Reshaping a minibinder against a BAG family protein

The binder covers a helical surface of BAG family molecular chaperone regulator 1-like from Comatulida, where a strip of nonpolar side chains runs between acidic and basic residues. The binder, 64 residues long, meets it with its third helix. All structures here come from modelling, and every effect on binding is a prediction from scoring those models, with nothing measured.

Target sequence, possibly a single domain: MDLIILHCQCKHKISVDNTEGNDLTVLDLKHAAANATNVPVESQKLIFKGKSLNDPSQLLQEVGLKNGSKVMLIGKKVDIEADVNFKKIKDIEKKTADFEKKQLEIQEEIQGIQKGFLPDDLVADALKRLQKRLAVCQEEFMRLLEQLDTLSIGENHMVIRSKRKATVQVIQGRLDFNDSLDKKIIDFSQP

Starting binder: SPPTPEQAARMQAFAEELAEKIADRPDEVIEGIPGQYFPELAKRLRAAVMMTKRRRILKKLLGE

In silico complex, binder last:
């Protein structure tokens, strides 16, 4: 259902949906409005045709909402950039990027060894050192993942929760890549 | 002397089973379980615990 949210003299065109595909509720609308306006669900007052939408379980069709309906939102938005959890996630992103660069250096060295750029009598020690460097990367990515897991993020902080989820997906990709590099070393070491 | 392939498989299976039970314990406890007398088991347990933590956190935070 596509709606227009009027907040602080701004129009926000939003799409209200849920993953269950069921009838849409006032709570579903509040979540979509929070994502668009940064006004937390608990701080929202929604007004449609002069009536407050106070029952979170009430169906949107029951209040007369249609595609293109305009709903007034009253509520104070939060500065997401000042949020403690958001700052922690940004720091974790920077550390993730730093160790991604270290993985790419390891990849280049593995490729050089595969192409025969290192004397054969040095290869075994070089591979052991690369495995140790991959283990350091793995330990750091696991530490960052655990830090994301310990964050206390409110259930209604959808933007920050989405940011954490995206960062977890990045770290998952870094760990999978680390596994693939470790496998390349193991495969190259076998007769 | 290095373990036989059969011994290594038993160590790995034991480490994986134990990791499922103890992954939430402090690192000091986990690393203390094999002690200095079982270095190959300690290595396998540490790796298995890390993989268990990874799987659990990803499932929790991604819904997988």
């Amino acid at each position: 259902m596509d709606l227009i949210i009027l907040h602080c003299q701004c129009k926000h065109k939003i799409s209200v949906d849920n993953t269950e595909g069921n009838d849409l509720t006032v709570l579903d609308l509040k979540h979509a409005a929070a994502n668009a306006t940064n006004v937390p669900v608990e701080s929202q007052k929604l007004i449609f045709k002069g009536k407050s939408l106070n029952d979170p379980s009430q169906l949107l069709q029951e209040v007369g909402l249609k595609n293109g309906s305009k709903v007034m939102l009253i509520g104070k938005k939060v500065d997401i950039e000042a949020d403690v959890n958001f700052k922690k996630i940004k720091d974790i992103e920077k550390k993730t990027a730093d160790f991604e660069k270290k993985q790419l250096e390891i990849q280049e060295e593995i490729q050089g060894i595969q192409k025969g750029f290192l004397p054969d009598d040095l290869v075994a020690d070089a591979l052991k050192r690369l495995q140790k460097r991959l283990a350091v990367c793995q330990e750091e990515f696991m530490r960052l993942l655990e830090q994301l897991d310990t964050l206390s993020i409110g259930e209604n902080h959808m933007v920050i929760r989405s940011k954490r989820k995206a960062t977890v997906q990045v770290i998952q990709g870094r760990l999978d890549f680390n596994d693939s590099l470790d496998k390349k070393i193991i495969d190259f070491s076998q007769p | 002397s290095p373990p036989t392939p059969e011994q290594a498989a038993r160590m790995q299976a034991f480490a994986e089973e134990l990791a499922e039970k103890i992954a939430d314990r402090p690192d000091e406890v986990i690393e203390g379980i094999p002690g200095q007398y079982f270095p190959e088991l300690a290595k396998r347990l540490r790796a298995a615990v890390m993989m268990t933590k990874r799987r659990r956190i990803l499932k929790k935070l991604l819904g997988e």

Residues numbered above 100 belong to the target, and all others to the binder. Each trial alters the template, meaning the best design so far.

Trial 1. What does p.Arg54Glu/p.Leu62Asn do, when Arg54 lies against Met142 and Leu175 and forms salt bridges with Asp176 and Asp179, and Leu62 touches Lys165, Val168 and Gln169?

Result: It scores far below the template, with no reliable binding pose. Glutamate would face two like charges, and asparagine offers little nonpolar surface, so either could be responsible.

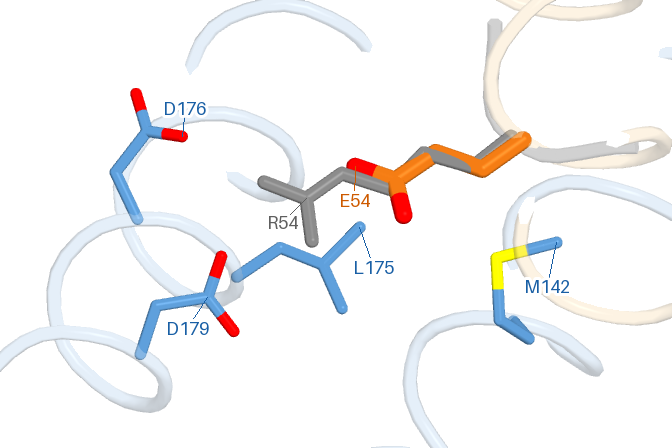
The site of p.Arg54Glu, with the old side chain gray, the new one orange, and target residues Met142, Leu175, Asp176 and Asp179 blue. These views use one predicted model apiece and draw its polar contacts as dashes; some don't hold up in repeat predictions, and the text doesn't count them.

Trial 2. Leu58 rests on Leu145 and Gln172, Lys60 pairs with Asp149, and Leu62 reaches Val168. How does p.Leu58Ala/p.Lys60Leu/p.Leu62Met fare?

Result: The variant falls below the template, and its placement is uncertain. Alanine probably leaves a gap, while leucine cannot form the salt bridge.

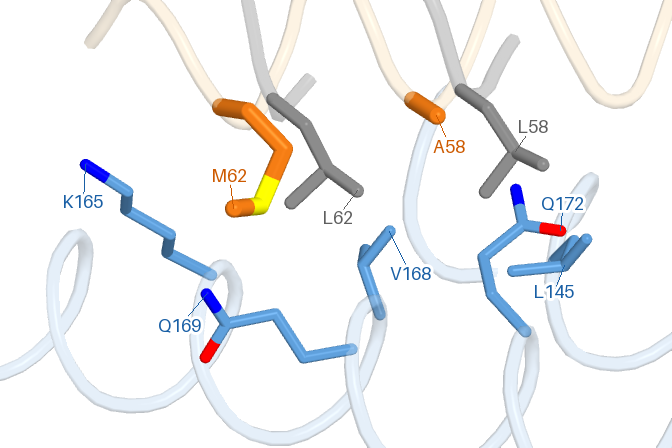
Replacements p.Leu58Ala/p.Leu62Met near Leu145, Val168 and Gln172.

Trial 3. What follows from p.Ile57Lys/p.Leu58Trp, where Ile57 contacts Leu145, Glu146 and Asp149, and Leu58 shares Leu145?

Result: The score lands far below the template's. No dependable pose emerges. Lysine might suit the nearby acids, but a charge and a bulky ring may together spoil the fit around Leu145.

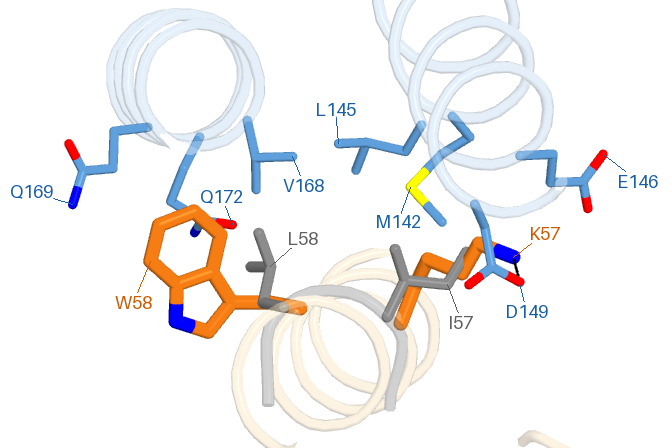
Replacements p.Ile57Lys/p.Leu58Trp around Leu145, Glu146 and Gln172.

Trial 4. Leu61 sits against Leu148, Asp149 and Val168, with Ile57 on Leu145 and Leu62 on Val168. What about p.Ile57Met/p.Leu61Trp/p.Leu62Gln?

Result: This design scores far below the template and cannot be placed with confidence. Tryptophan may be too large for its site, though the other replacements could also matter.

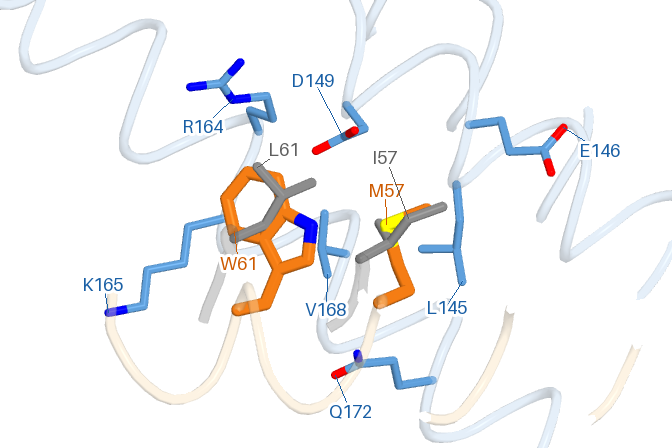
Replacements p.Ile57Met/p.Leu61Trp beside Leu145, Asp149 and Val168.

Trial 5. How does p.Ile57Leu/p.Glu64Lys compare, given that Ile57 touches Leu145, Glu146 and Asp149, while Glu64, in the terminal loop, has no lasting target contact?

Result: It scores above the template and takes its place. Leu57 keeps the same partners, and Lys64 grazes Arg161 and Arg164. Leu61 gains Leu145, but Met50 loses Gln138, Leu62 loses Gln169, and the Lys53 salt bridge to Glu146 disappears. These contacts do not clearly explain the gain, although leucine generally suits a helix better than isoleucine does.

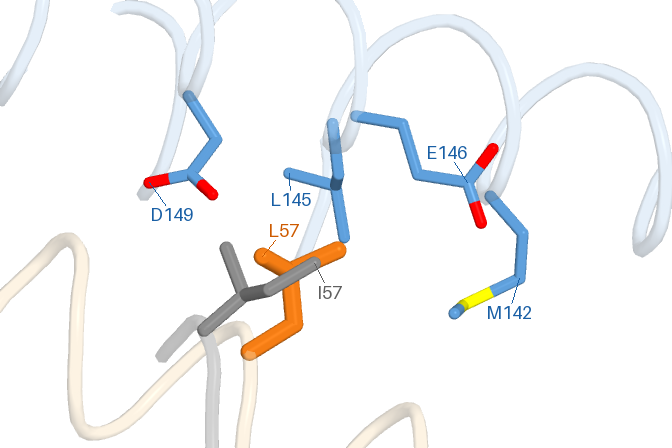
Replacement p.Ile57Leu against Leu145, Glu146 and Asp149.

Trial 6. Leu57 and Leu61 now both touch Leu145 and Asp149. What happens with p.Leu57Asn/p.Leu61Trp?

Result: Its score is far below the template's, and the pose is unresolved. Asparagine is polar and a poor helix former, and tryptophan may again crowd the site.

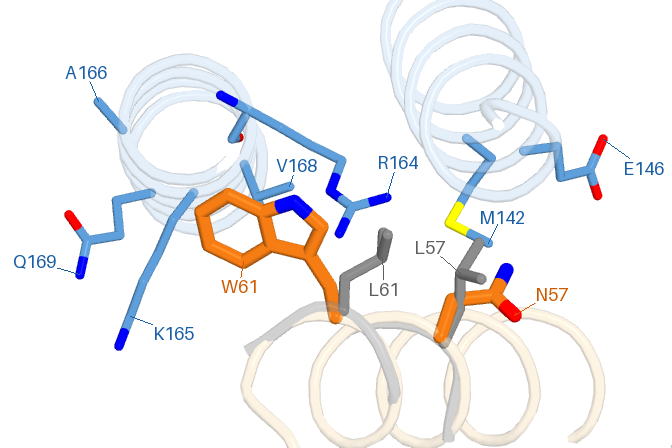
Replacements p.Leu57Asn/p.Leu61Trp, overlaid on the template's pose, near Glu146, Lys165 and Val168.

Trial 7. Where does p.Met50His/p.Leu58His/p.Lys64Glu land, with Met50 on Met142, Leu58 on Leu145 and Gln172, and Lys64 brushing Arg161 and Arg164?

Result: It lands below the template, without a trustworthy pose. The polar histidine rings may be poor partners for Met142 and Leu145, and the return to Glu64 cannot be judged separately.

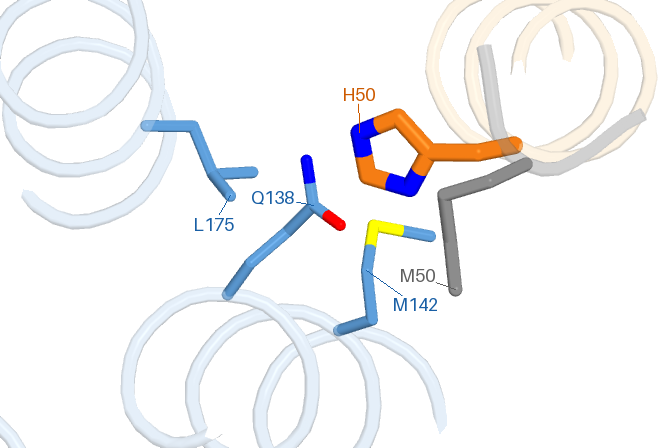
Replacement p.Met50His near Gln138, Met142 and Leu175.

Trial 8. Met51 only skims Asp179, Leu58 meets Leu145 and Gln172, and Lys60 pairs with Asp149. What is the effect of p.Met51Ile/p.Leu58Phe/p.Lys60His?

Result: The template stays ahead, with the variant scoring below it and its position in doubt. Phenylalanine is nonpolar but may have an unsuitable shape, and mostly neutral histidine is a weak substitute for lysine's charge.

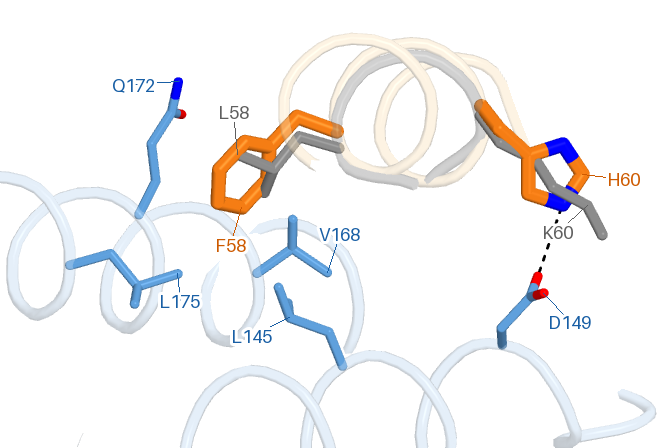
Replacements p.Leu58Phe/p.Lys60His beside Leu145, Asp149 and Gln172.

Trial 9. What comes of p.Lys53Met/p.Leu58Gln, when Lys53 makes only glancing contact with Met142 and Leu58 lies on Leu145 and Gln172?

Result: The pair scores far below the template, and modelling settles on no clear pose. Since Lys53 has so little contact to lose, a polar amide against Leu145 seems the likelier cause.

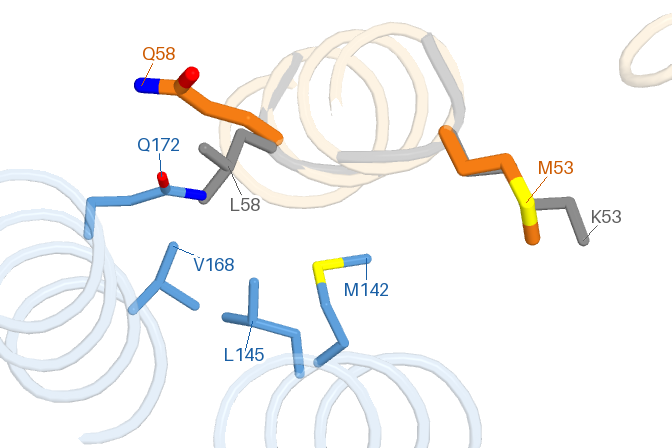
Replacements p.Lys53Met/p.Leu58Gln near Met142, Leu145 and Gln172.

Trial 10. Arg54 pairs with Asp176 and Asp179, and Lys60 with Asp149. How does the binder respond to p.Arg54Val/p.Lys60Tyr?

Result: It drops far below the template and has no convincing placement. Both positive charges are gone, presumably leaving these aspartates without partners.

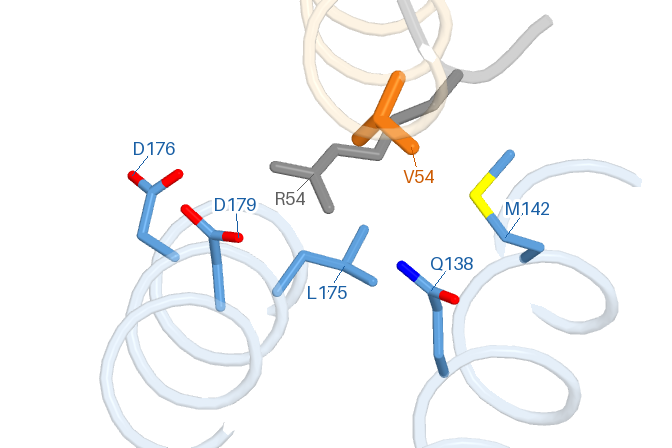
Replacement p.Arg54Val facing Met142, Asp176 and Asp179.

Trial 11. And p.Arg54Tyr/p.Leu57Ile/p.Lys60Asn, which alters those same two charged positions and the leucine lying on Leu145?

Result: This too scores far below the template, its pose uncertain. Tyrosine and asparagine can form hydrogen bonds but not salt bridges, which probably matters more than restoring the original Ile57.

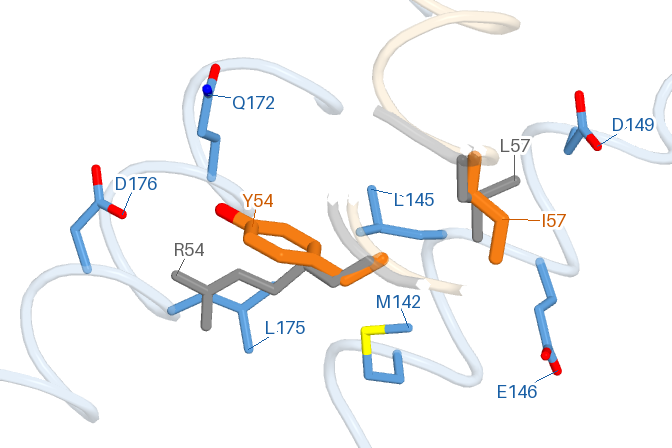
Replacements p.Arg54Tyr/p.Leu57Ile near Leu145, Leu175 and Asp176.

Trial 12. Gly32 and Pro34, in the second helix, make no regular target contact, while Met50 touches Met142. What does p.Gly32Ala/p.Pro34Ala/p.Met50Tyr bring?

Result: Scoring far above the template, it becomes the new one. Tyr50 lies against both Gln138 and Met142, where its broad ring may cover more surface. The alanines stay out of the interface but could steady their helix, so the credit cannot be divided.

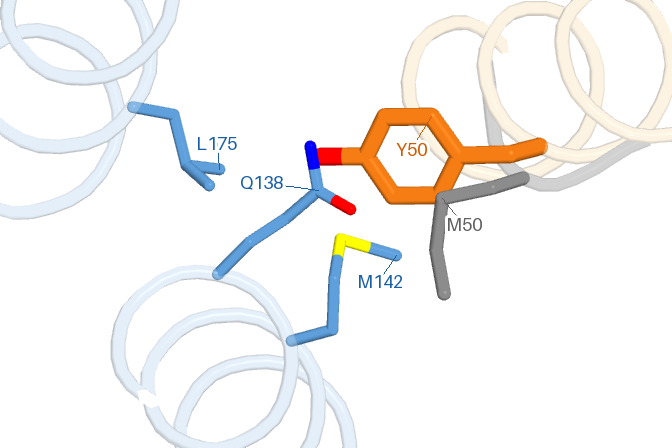
Replacement p.Met50Tyr beside Gln138, Met142 and Leu175.

Trial 13. In this template, Lys60 pairs with Asp149, and Leu62 touches Val168 while its backbone hydrogen-bonds to Lys165. Lys64 forms a salt bridge and a hydrogen bond with Asp149, bonds through its backbone to Arg161, and lies against the like-charged Arg164. How does p.Lys60Arg/p.Leu62Gln/p.Lys64Thr perform?

Result: The score slips below the template's. Arg60 preserves the salt bridge, but Gln62 holds no steady contact. Thr64 hydrogen-bonds with Arg161 and Arg164 yet gives up Asp149. The losses at 62 and 64 probably outweigh the new bonds.

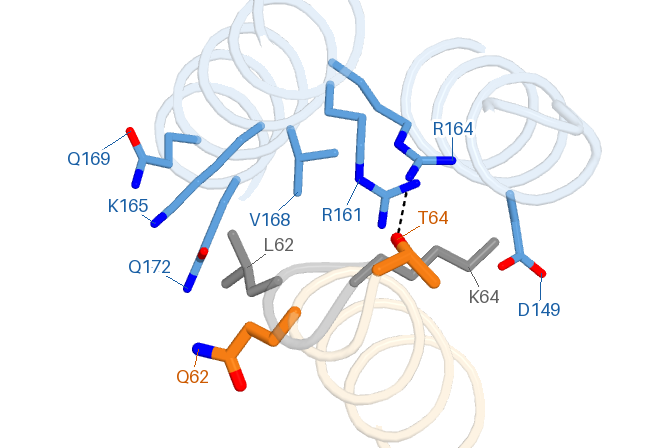
Replacements p.Leu62Gln/p.Lys64Thr near Asp149, Arg161, Arg164 and Val168.

Trial 14. What happens with p.Tyr50Asn/p.Leu58Ile/p.Leu61Arg, where Tyr50 covers Gln138 and Met142, Leu58 meets Leu145 and Gln172, and Leu61 contacts Leu145, Leu148, Asp149 and Val168?

Result: The variant scores far below the template. Asn50 hardly reaches Met142, while Ile58 keeps both partners. Arg61 forms a salt bridge and a hydrogen bond with Asp149, but leaves Leu145 and Leu148 and sits near the positive Arg161 and Arg164. Lys64 loses its bonds to Asp149 and Arg161. One new ion pair apparently cannot repay all this.

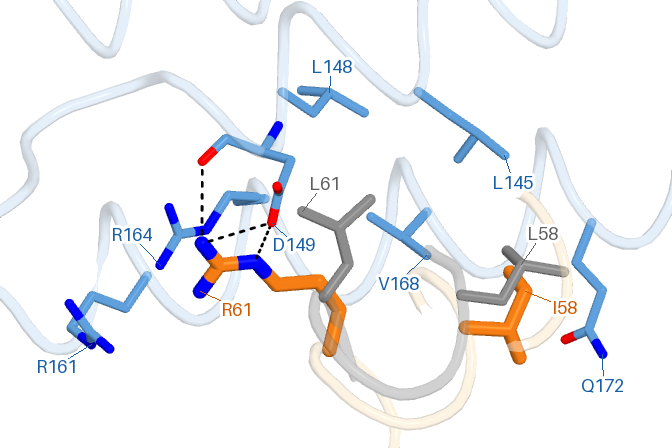
Replacements p.Leu58Ile/p.Leu61Arg among Leu145, Leu148, Asp149 and Arg164.

Trial 15. Arg54 pairs with Asp176 and Asp179, Leu61 covers Leu148 and Val168, and Lys64 bonds to Asp149. What does p.Arg54Met/p.Leu61Lys/p.Lys64Thr yield?

Result: It yields a score far below the template's and no reliable pose. Methionine offers a long side chain without arginine's charge, while lysine probably brings charge into a mostly nonpolar site.

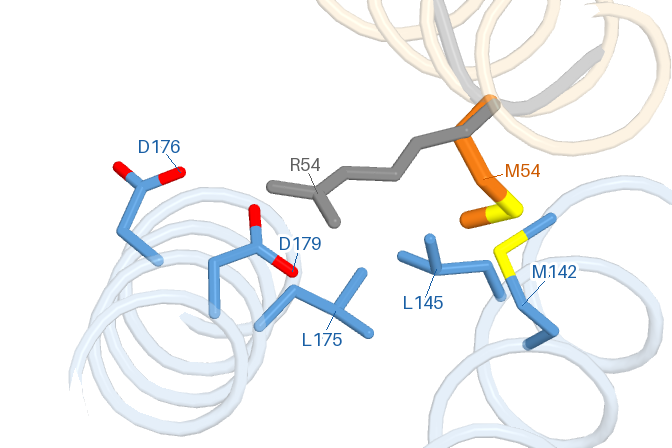
Replacement p.Arg54Met, overlaid on the template's pose, near Met142, Asp176 and Asp179.

Trial 16. With Tyr50 on Gln138 and Met142, Leu58 on Leu145 and Gln172, and Lys60 on Asp149, how does p.Tyr50Leu/p.Leu58Gln/p.Lys60Pro turn out?

Result: Far below the template is where it scores, with its placement unsettled. Proline removes a salt bridge and likely distorts the helix, while the other replacements may reduce nonpolar contact.

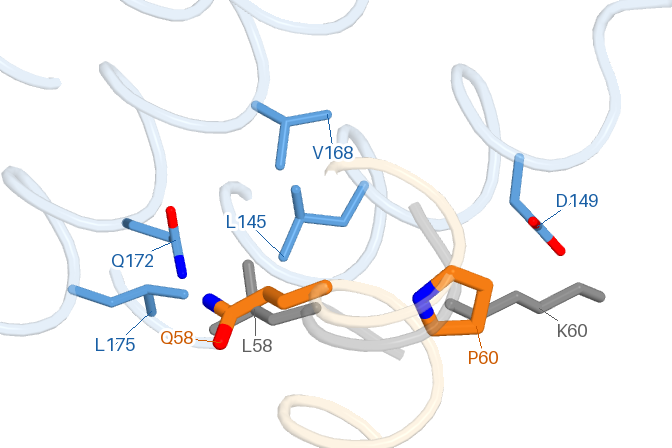
Replacements p.Leu58Gln/p.Lys60Pro beside Leu145, Asp149 and Gln172.

The best design comes from trial 12 and carries p.Gly32Ala/p.Pro34Ala/p.Met50Tyr/p.Ile57Leu/p.Glu64Lys. It scores far above the starting binder, and its interface is predicted with confidence.

Final binder: SPPTPEQAARMQAFAEELAEKIADRPDEVIEAIAGQYFPELAKRLRAAVYMTKRRRLLKKLLGK

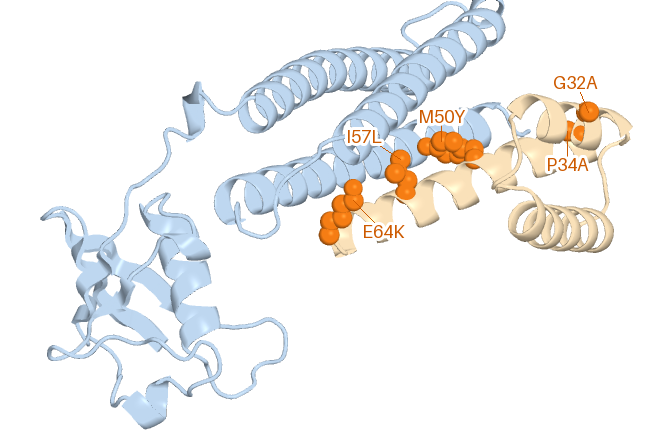
The whole final complex, with the target pale blue, the binder pale orange, and side chains that differ from the start as orange spheres.

What does this target want from a binder? The predictions favor an unbroken helix with leucines at 57, 58, 61 and 62, covering Leu145, Leu148 and Val168. They favor tyrosine at 50 over Gln138 and Met142, together with helix-friendly alanines at 32 and 34. Positive side chains belong opposite the aspartates: Arg54 facing Asp176 and Asp179, and Lys60 and Lys64 facing Asp149.

The predictions argue against removing those charges, putting polar residues or bulky rings in place of the leucines, and placing proline in the contact helix. Every trial combines replacements, so each preference at a single position remains an inference.